# Side-chain swaps in a minibinder against an archaeal DUF211 protein

The target, a DUF211 domain-containing protein from Archaea: MGETTTTVRIRRLVLDVLKPHQPRMDVLAYAVAELAGVNSVNLTRTETDSSTEGIVVTIVGDNLIYKDIENVLRDYGSSIHSVDEVVAGEQIIDSVALPDEEER

The starting design, a 63-residue minibinder: SNNTYYILRITLFDKNGKPSPGIAQFGKKAYLQIFSSEILEKAEKDERYKGQKKIVQIDVVKD

The site combines a target strand, centered on Asn39 to Arg45, with a helical face bearing Met25, Asp26, Ala29, Tyr30, Ala33 and Glu34, preceded by loop residue Arg24. The binder's third strand pairs with the target strand, while its helix lies against the helical face.

All structures and binding effects described here are computed, and none is measured. Each mutant is made from, and compared with, the best design so far, called the incumbent.

## I55N

What happens when Ile55, in the binder's third strand, becomes asparagine?

The swap is computed to be strongly unfavorable, and the starting design remains the incumbent. Ile55 rests against the target's Thr44, whereas the mutant cannot be placed reliably on the target. Asparagine is more polar and less suited to strands, so both packing and strand pairing may suffer.

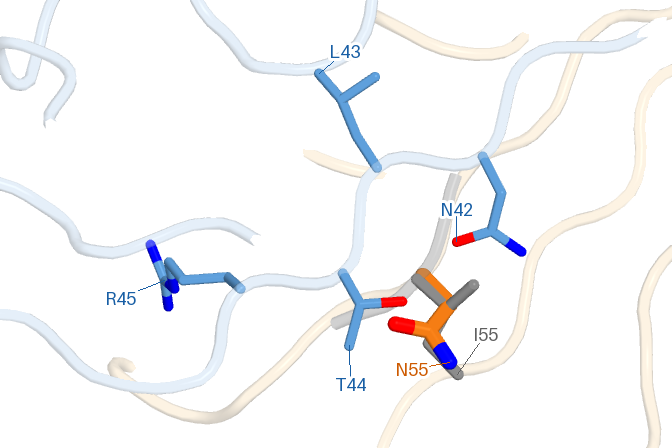
I55N is shown with the old side chain in gray, the new one in orange, and target residues Asn42 to Arg45 in blue. Here and below, any dashes link polar atoms that lie close in one sampled model; some don't hold up in repeat predictions, and the text doesn't count them.

## D59Q

How does glutamine fare in place of Asp59, farther along that strand?

This mutant is expected to be a much weaker binder, so Asp59 stays. The aspartate hydrogen-bonds to the target's Ser40, and no dependable complex emerges with glutamine. Although glutamine can also form hydrogen bonds, its longer, neutral side chain may meet the serine hydroxyl poorly.

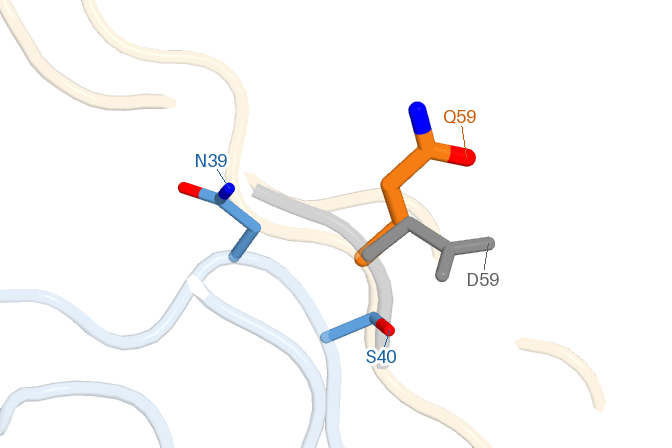
D59Q is shown beside target residues Asn39 and Ser40.

## V60H

What does histidine do in place of the binder's strand residue Val60?

It is predicted to diminish binding sharply and is dropped. Val60 touches the target's Asn39 and pairs with it backbone to backbone. The mutant's placement is uncertain, but a polar imidazole may be a poor substitute for valine's nonpolar surface at this end of the strand.

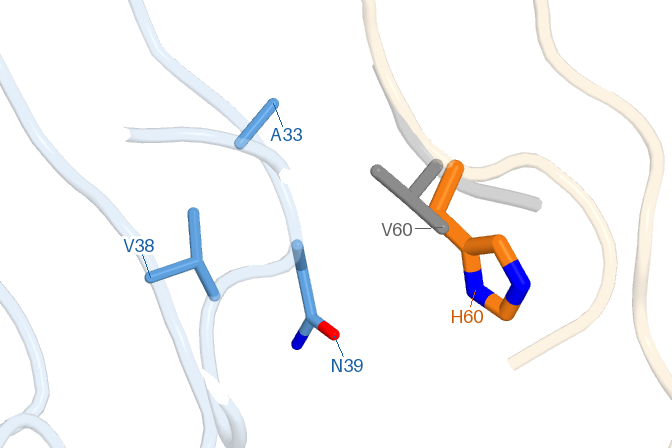
V60H appears with target residues Ala33, Val38 and Asn39.

## L40K

What follows from replacing Leu40, in the binder's helix, with lysine?

The mutant underperforms badly in silico, and leucine stays. Leu40 lies against the target's Asp26. Lysine might seem a natural partner for that acid, yet no trustworthy bound arrangement is found. Leucine's packing may matter more, and the target's nearby Arg24 could oppose an added positive charge.

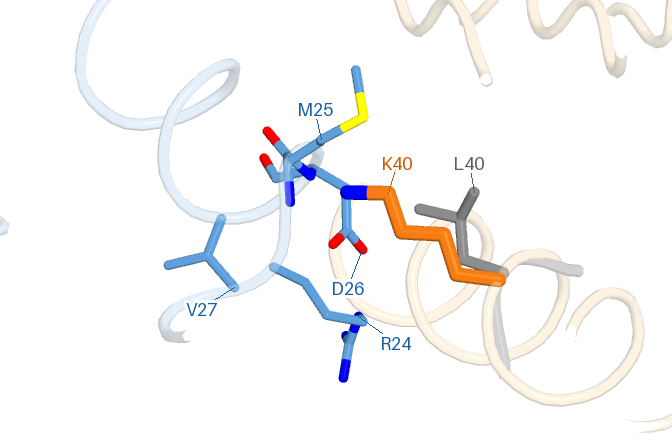
L40K is drawn with target residues Arg24, Met25, Asp26 and Val27.

## Q57S

How does the binder respond when Gln57, midway along its third strand, shrinks to serine?

The change is computed to be highly unfavorable and is not kept. Gln57 both leans on the target's Asn42 and hydrogen-bonds to it. Serine is still polar but is probably too short to do the same, although the modelled complex is too uncertain to confirm this.

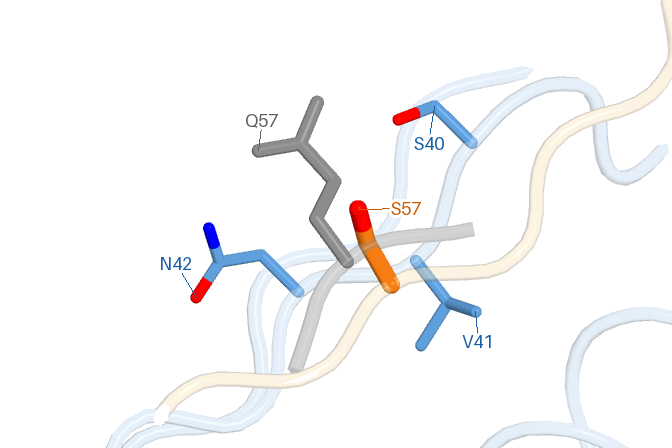
Q57S is shown with target residues Ser40, Val41 and Asn42.

## K54E

What comes of reversing the charge of Lys54 in the binder's third strand?

A far weaker binder is expected, so the incumbent stands. Lys54 pairs through its backbone with the target's Arg45, bringing like charges close together. Glutamate should in principle turn that repulsion into attraction, but the mutant has no convincing docked position. Its poor strand preference or the target's nearby Asp26 may outweigh any benefit.

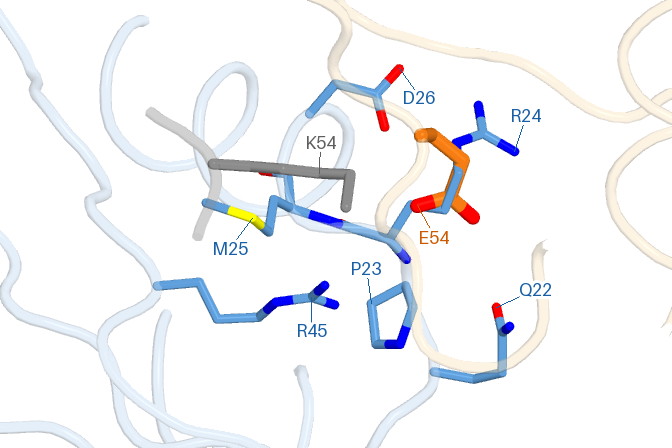
K54E appears among target residues including Arg24, Met25, Asp26 and Arg45.

## E44V

What is the effect of valine at the binder's helix position Glu44?

Valine is predicted to diminish binding greatly, and glutamate is retained. Glu44 forms a salt bridge with the target's Arg45, which valine cannot do. With no reliable complex to inspect, the lost charge and valine's low helix preference are both plausible causes.

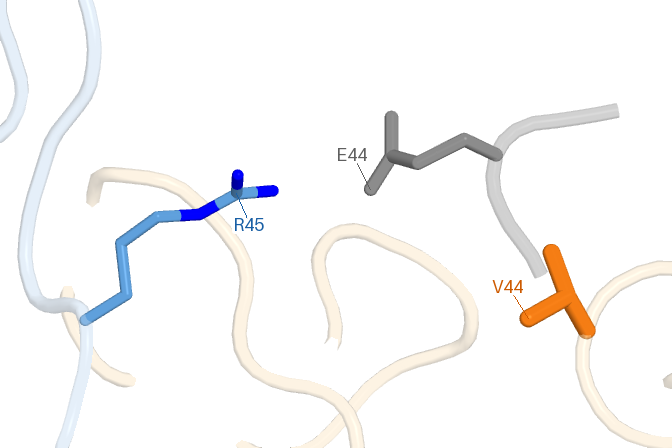
E44V is drawn with the target's Arg45.

## V60W

What does tryptophan do in place of the binder's strand residue Val60?

It is predicted to boost binding greatly, and this mutant becomes the incumbent. Like valine, Trp60 touches the target's Asn39 and pairs with its backbone. The gains appear elsewhere: binder Ser37 makes a backbone hydrogen bond with target Asp26, binder Gln57 adds a hydrogen bond to target Ser40, and binder Lys62 forms a salt bridge with target Asp62.

The contacts at position 60 do not themselves explain the gain. Perhaps the broad, mostly nonpolar indole settles the strand end, and with it the wider interface, in a way that the smaller, more polar histidine cannot.

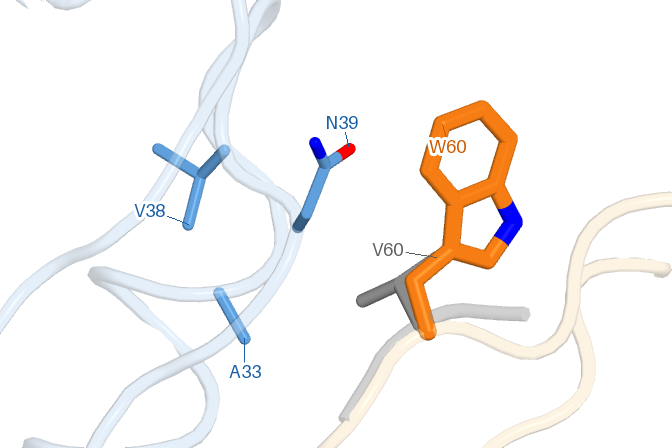
V60W appears with target residues Ala33, Val38 and Asn39.

## I58Q

With Trp60 carried forward, how does glutamine fare at the binder's strand position Ile58?

It underperforms severely in silico and is discarded. In the starting design, Ile58 pairs with the backbone of the target's Val41 and nestles against Ala29, Tyr30 and Ala33 on the target helix. The mutant finds no well-defined fit, probably because an amide is costly to bury against this largely nonpolar patch.

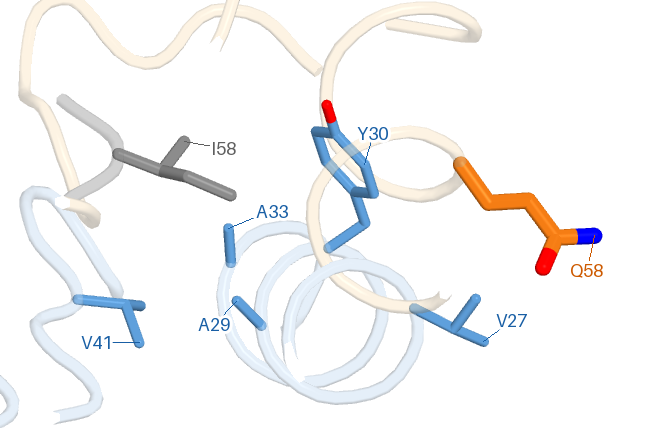
I58Q is shown with target residues Val27, Ala29, Tyr30, Ala33 and Val41.

## K29A

What happens when Lys29, in the binder's helix, becomes alanine?

The swap is computed to be very unfavorable, so lysine stays. In the incumbent, Lys29 lies along the target's Tyr30 and Glu34 and forms a salt bridge with the latter. Alanine suits a helix but has neither the reach nor the charge, which may be why the mutant cannot be docked with confidence.

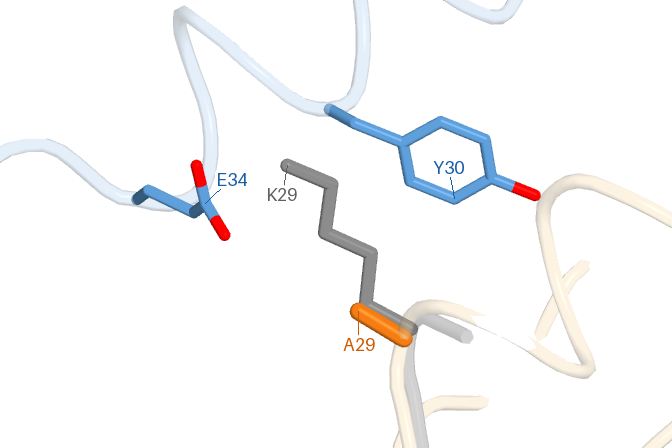
K29A is drawn beside target residues Tyr30 and Glu34.

## E44L

How does leucine compare with Glu44 in the binder's helix?

The mutant is expected to be a much weaker binder and is set aside. The swap removes the charge that pairs with the target's Arg45, and the bound geometry becomes uncertain. Since leucine, unlike valine, is comfortable in a helix, the lost salt bridge is the likelier explanation for both results.

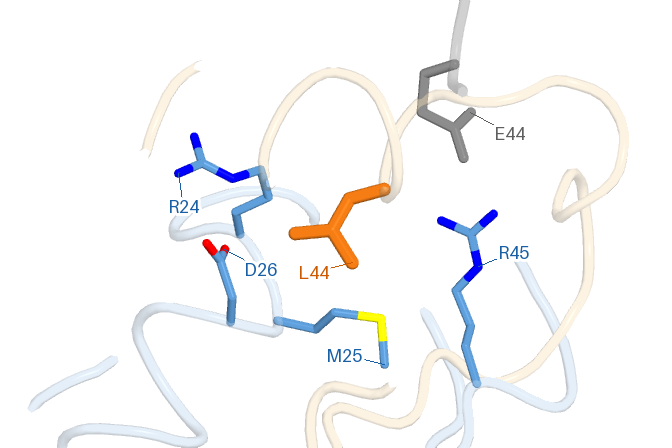
E44L appears with target residues Arg24, Met25, Asp26 and Arg45.

## K29M

What does methionine do at the binder's helix position Lys29?

It is predicted to diminish binding steeply, leaving the incumbent unchanged. Methionine is long enough to imitate lysine's contact with the target's Tyr30 and Glu34, yet no credible complex results. This suggests that length alone is insufficient without a positive charge to meet Glu34.

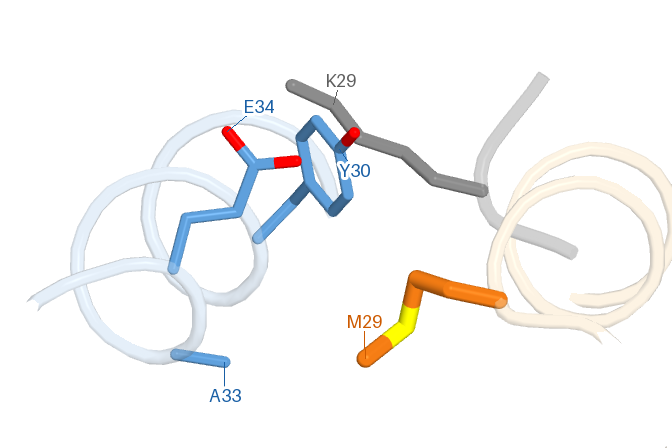
K29M is shown with target residues Tyr30, Ala33 and Glu34.

## Q52E

What follows when the binder's loop residue Gln52 becomes glutamate?

In silico, this mutant underperforms by a wide margin, and Gln52 stays. The original residue has a backbone hydrogen bond with the target's Arg45, while the mutant's position on the target is unresolved. An acid of similar size near an arginine looks reasonable, so the contacts do not explain the loss.

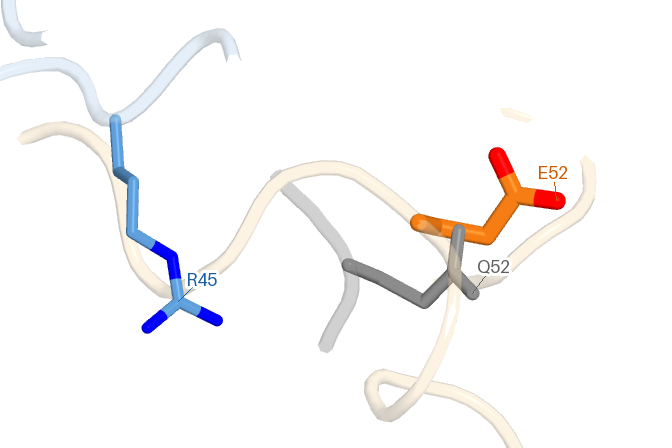
Q52E is drawn with the target's Arg45.

## Q33E

How does the same swap play out at Gln33 in the binder's helix?

It is computed to be strongly unfavorable and is not adopted. Gln33 sits against the target's Tyr30, and the mutant yields no secure binding mode. Glutamate has nearly the same shape, so the likely problem is a negative charge beside an aromatic ring, on a target face that already carries Asp26 and Glu34.

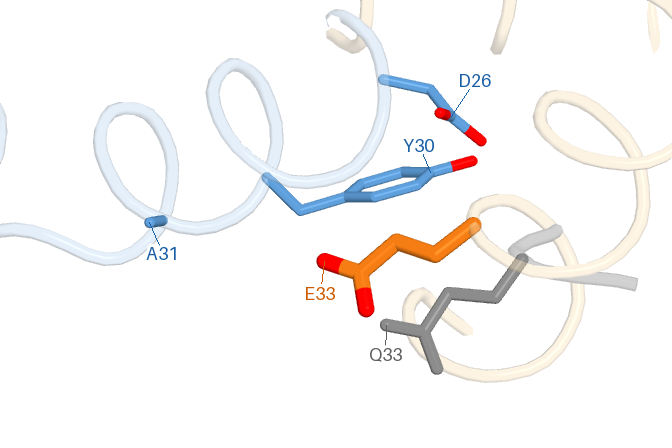
Q33E appears with target residues Asp26, Tyr30 and Ala31.

## K29N

What is the effect of asparagine in place of the binder's helix residue Lys29?

A far weaker binder is expected, and lysine is again kept. The short, neutral amide cannot reproduce the salt bridge to the target's Glu34, and the mutant's own contacts cannot be read reliably. Alanine, methionine and asparagine differ in size and polarity, which points to the missing charge as their shared weakness.

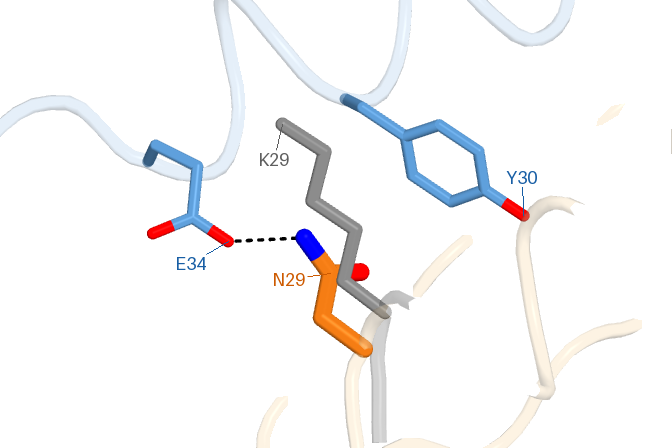
K29N is shown beside target residues Tyr30 and Glu34.

## Q52Y

How does tyrosine fare at the binder's loop position Gln52?

The swap is predicted to diminish binding drastically and is dropped. The incumbent's backbone hydrogen bond to the target's Arg45 gives way to an ill-defined complex. With both glutamate and tyrosine disfavored, glutamine may help shape the loop leading into the third strand, though the contacts do not establish this.

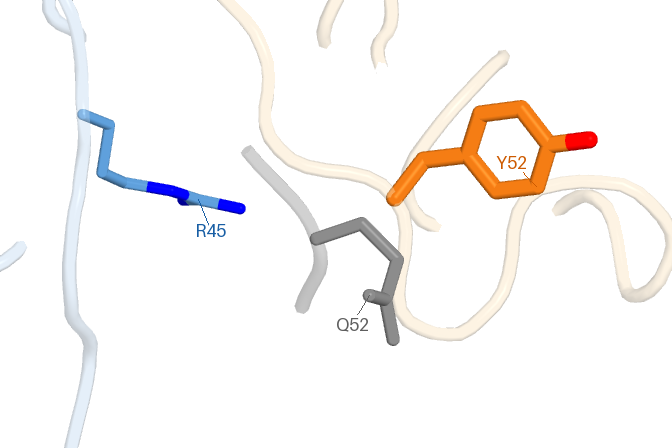
Q52Y appears with the target's Arg45.

## L8E

What happens when Leu8, in the binder's first strand, becomes glutamate?

The mutant underperforms heavily in silico, so Leu8 remains. Leucine only grazes the target's Tyr30, which seems too little to explain why the mutant has no dependable placement. It may instead support the binder's own hydrophobic core, where a charge would be disruptive.

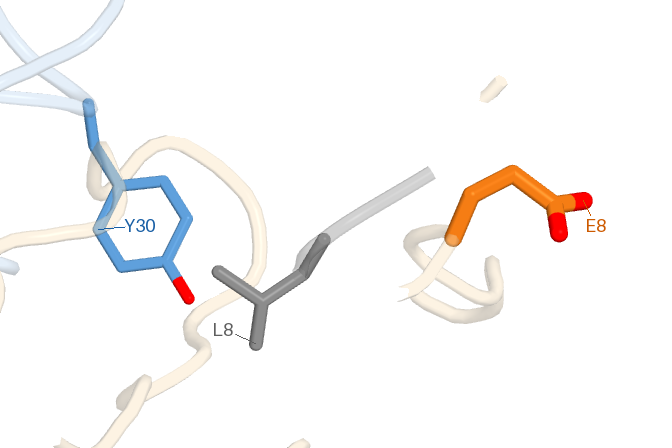
L8E is drawn with the target's Tyr30.

## K54I

What comes of isoleucine at the binder's strand position Lys54?

This mutant is expected to be a stronger binder and becomes the incumbent, carrying Ile54 along with Trp60. Ile54 keeps the backbone pairing with the target's Arg45, removes the like-charge encounter, and now presses against both Met25 and Arg45 of the target. Elsewhere, binder Glu41 loses its salt bridge to target Arg24, apparently an affordable cost.

Glutamate, tried before Trp60 is in place, also removes the positive charge but fares poorly. The benefit therefore probably involves isoleucine's nonpolar packing and strand preference, beyond any relief of repulsion.

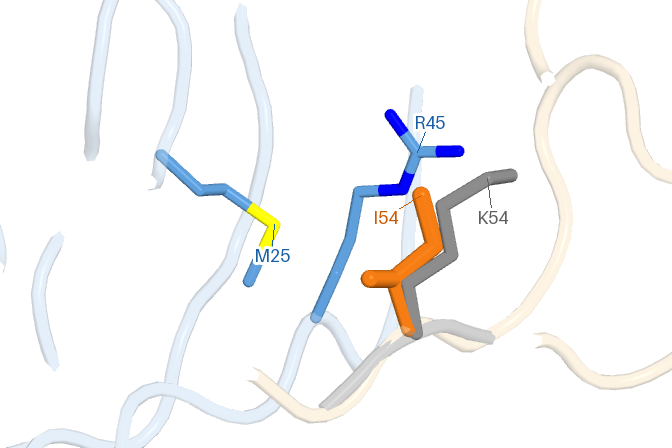
K54I is shown with target residues Met25 and Arg45.

## Q57R

How does arginine compare with Gln57 in the binder's third strand?

The swap is computed to be roughly neutral, and the incumbent keeps glutamine. Gln57 hydrogen-bonds to the target's Ser40 and Asn42 and rests on the latter, whereas Arg57 only brushes Ser40, Val41 and Asn42. The contacts do not explain why this costs so little. A long side chain may offer something serine lacks, or Trp60 and Ile54 may make the interface more forgiving.

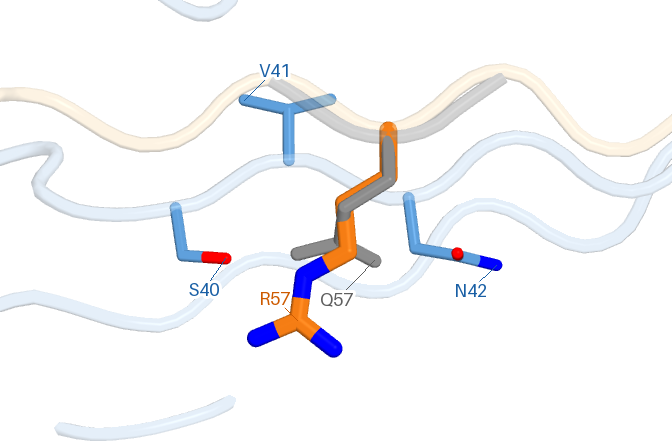
Q57R appears with target residues Ser40, Val41 and Asn42.

## The resulting design and what the target wants

The best design combines V60W and K54I. It is expected to be a much stronger binder than the starting design, and its interface is modelled with confidence.

Its sequence: SNNTYYILRITLFDKNGKPSPGIAQFGKKAYLQIFSSEILEKAEKDERYKGQKIIVQIDWVKD

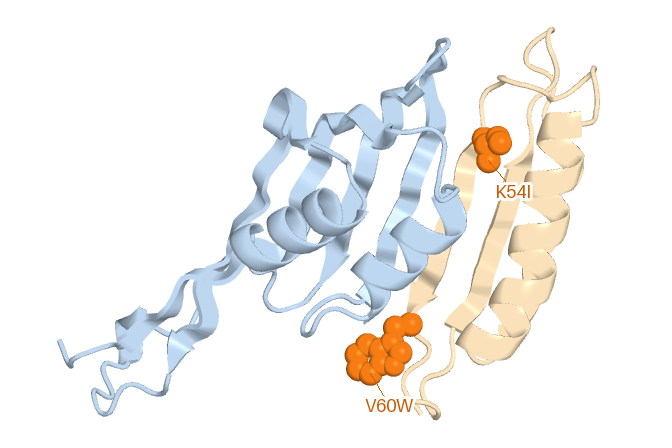
The whole final complex is shown with the target in pale blue, the binder in pale orange, and the swapped side chains Ile54 and Trp60 as orange spheres.

The predictions favor a binder strand whose positions 54, 56, 58 and 60 pair with the backbones of the target's Arg45, Leu43, Val41 and Asn39, respectively. These positions suit hydrophobic side chains: Ile54 and Val56 against target Met25, Ile58 against target Ala29 and Tyr30, and a large tryptophan against target Asn39. Between them, the binder's Ile55 covers target Thr44, while its Gln57 and Asp59 supply hydrogen bonds along target Ser40 and Asn42. Arginine is tolerated at position 57 in the final design.

On the binder's helix, the predictions favor a positive Lys29 opposite target Glu34, a negative Glu44 opposite target Arg45, a neutral Gln33 on target Tyr30, and a nonpolar Leu40 beside target Arg24 and Asp26.

They disfavor neutralizing binder positions 29 or 44, putting polar residues at 55, 58 or 60, shortening Gln57 to serine, and the replacements tried for Leu8, Gln52 and Asp59. They also warn against adding a charge merely because an opposite one lies nearby on the target, since L40K, Q52E and K54E are all predicted to diminish binding sharply.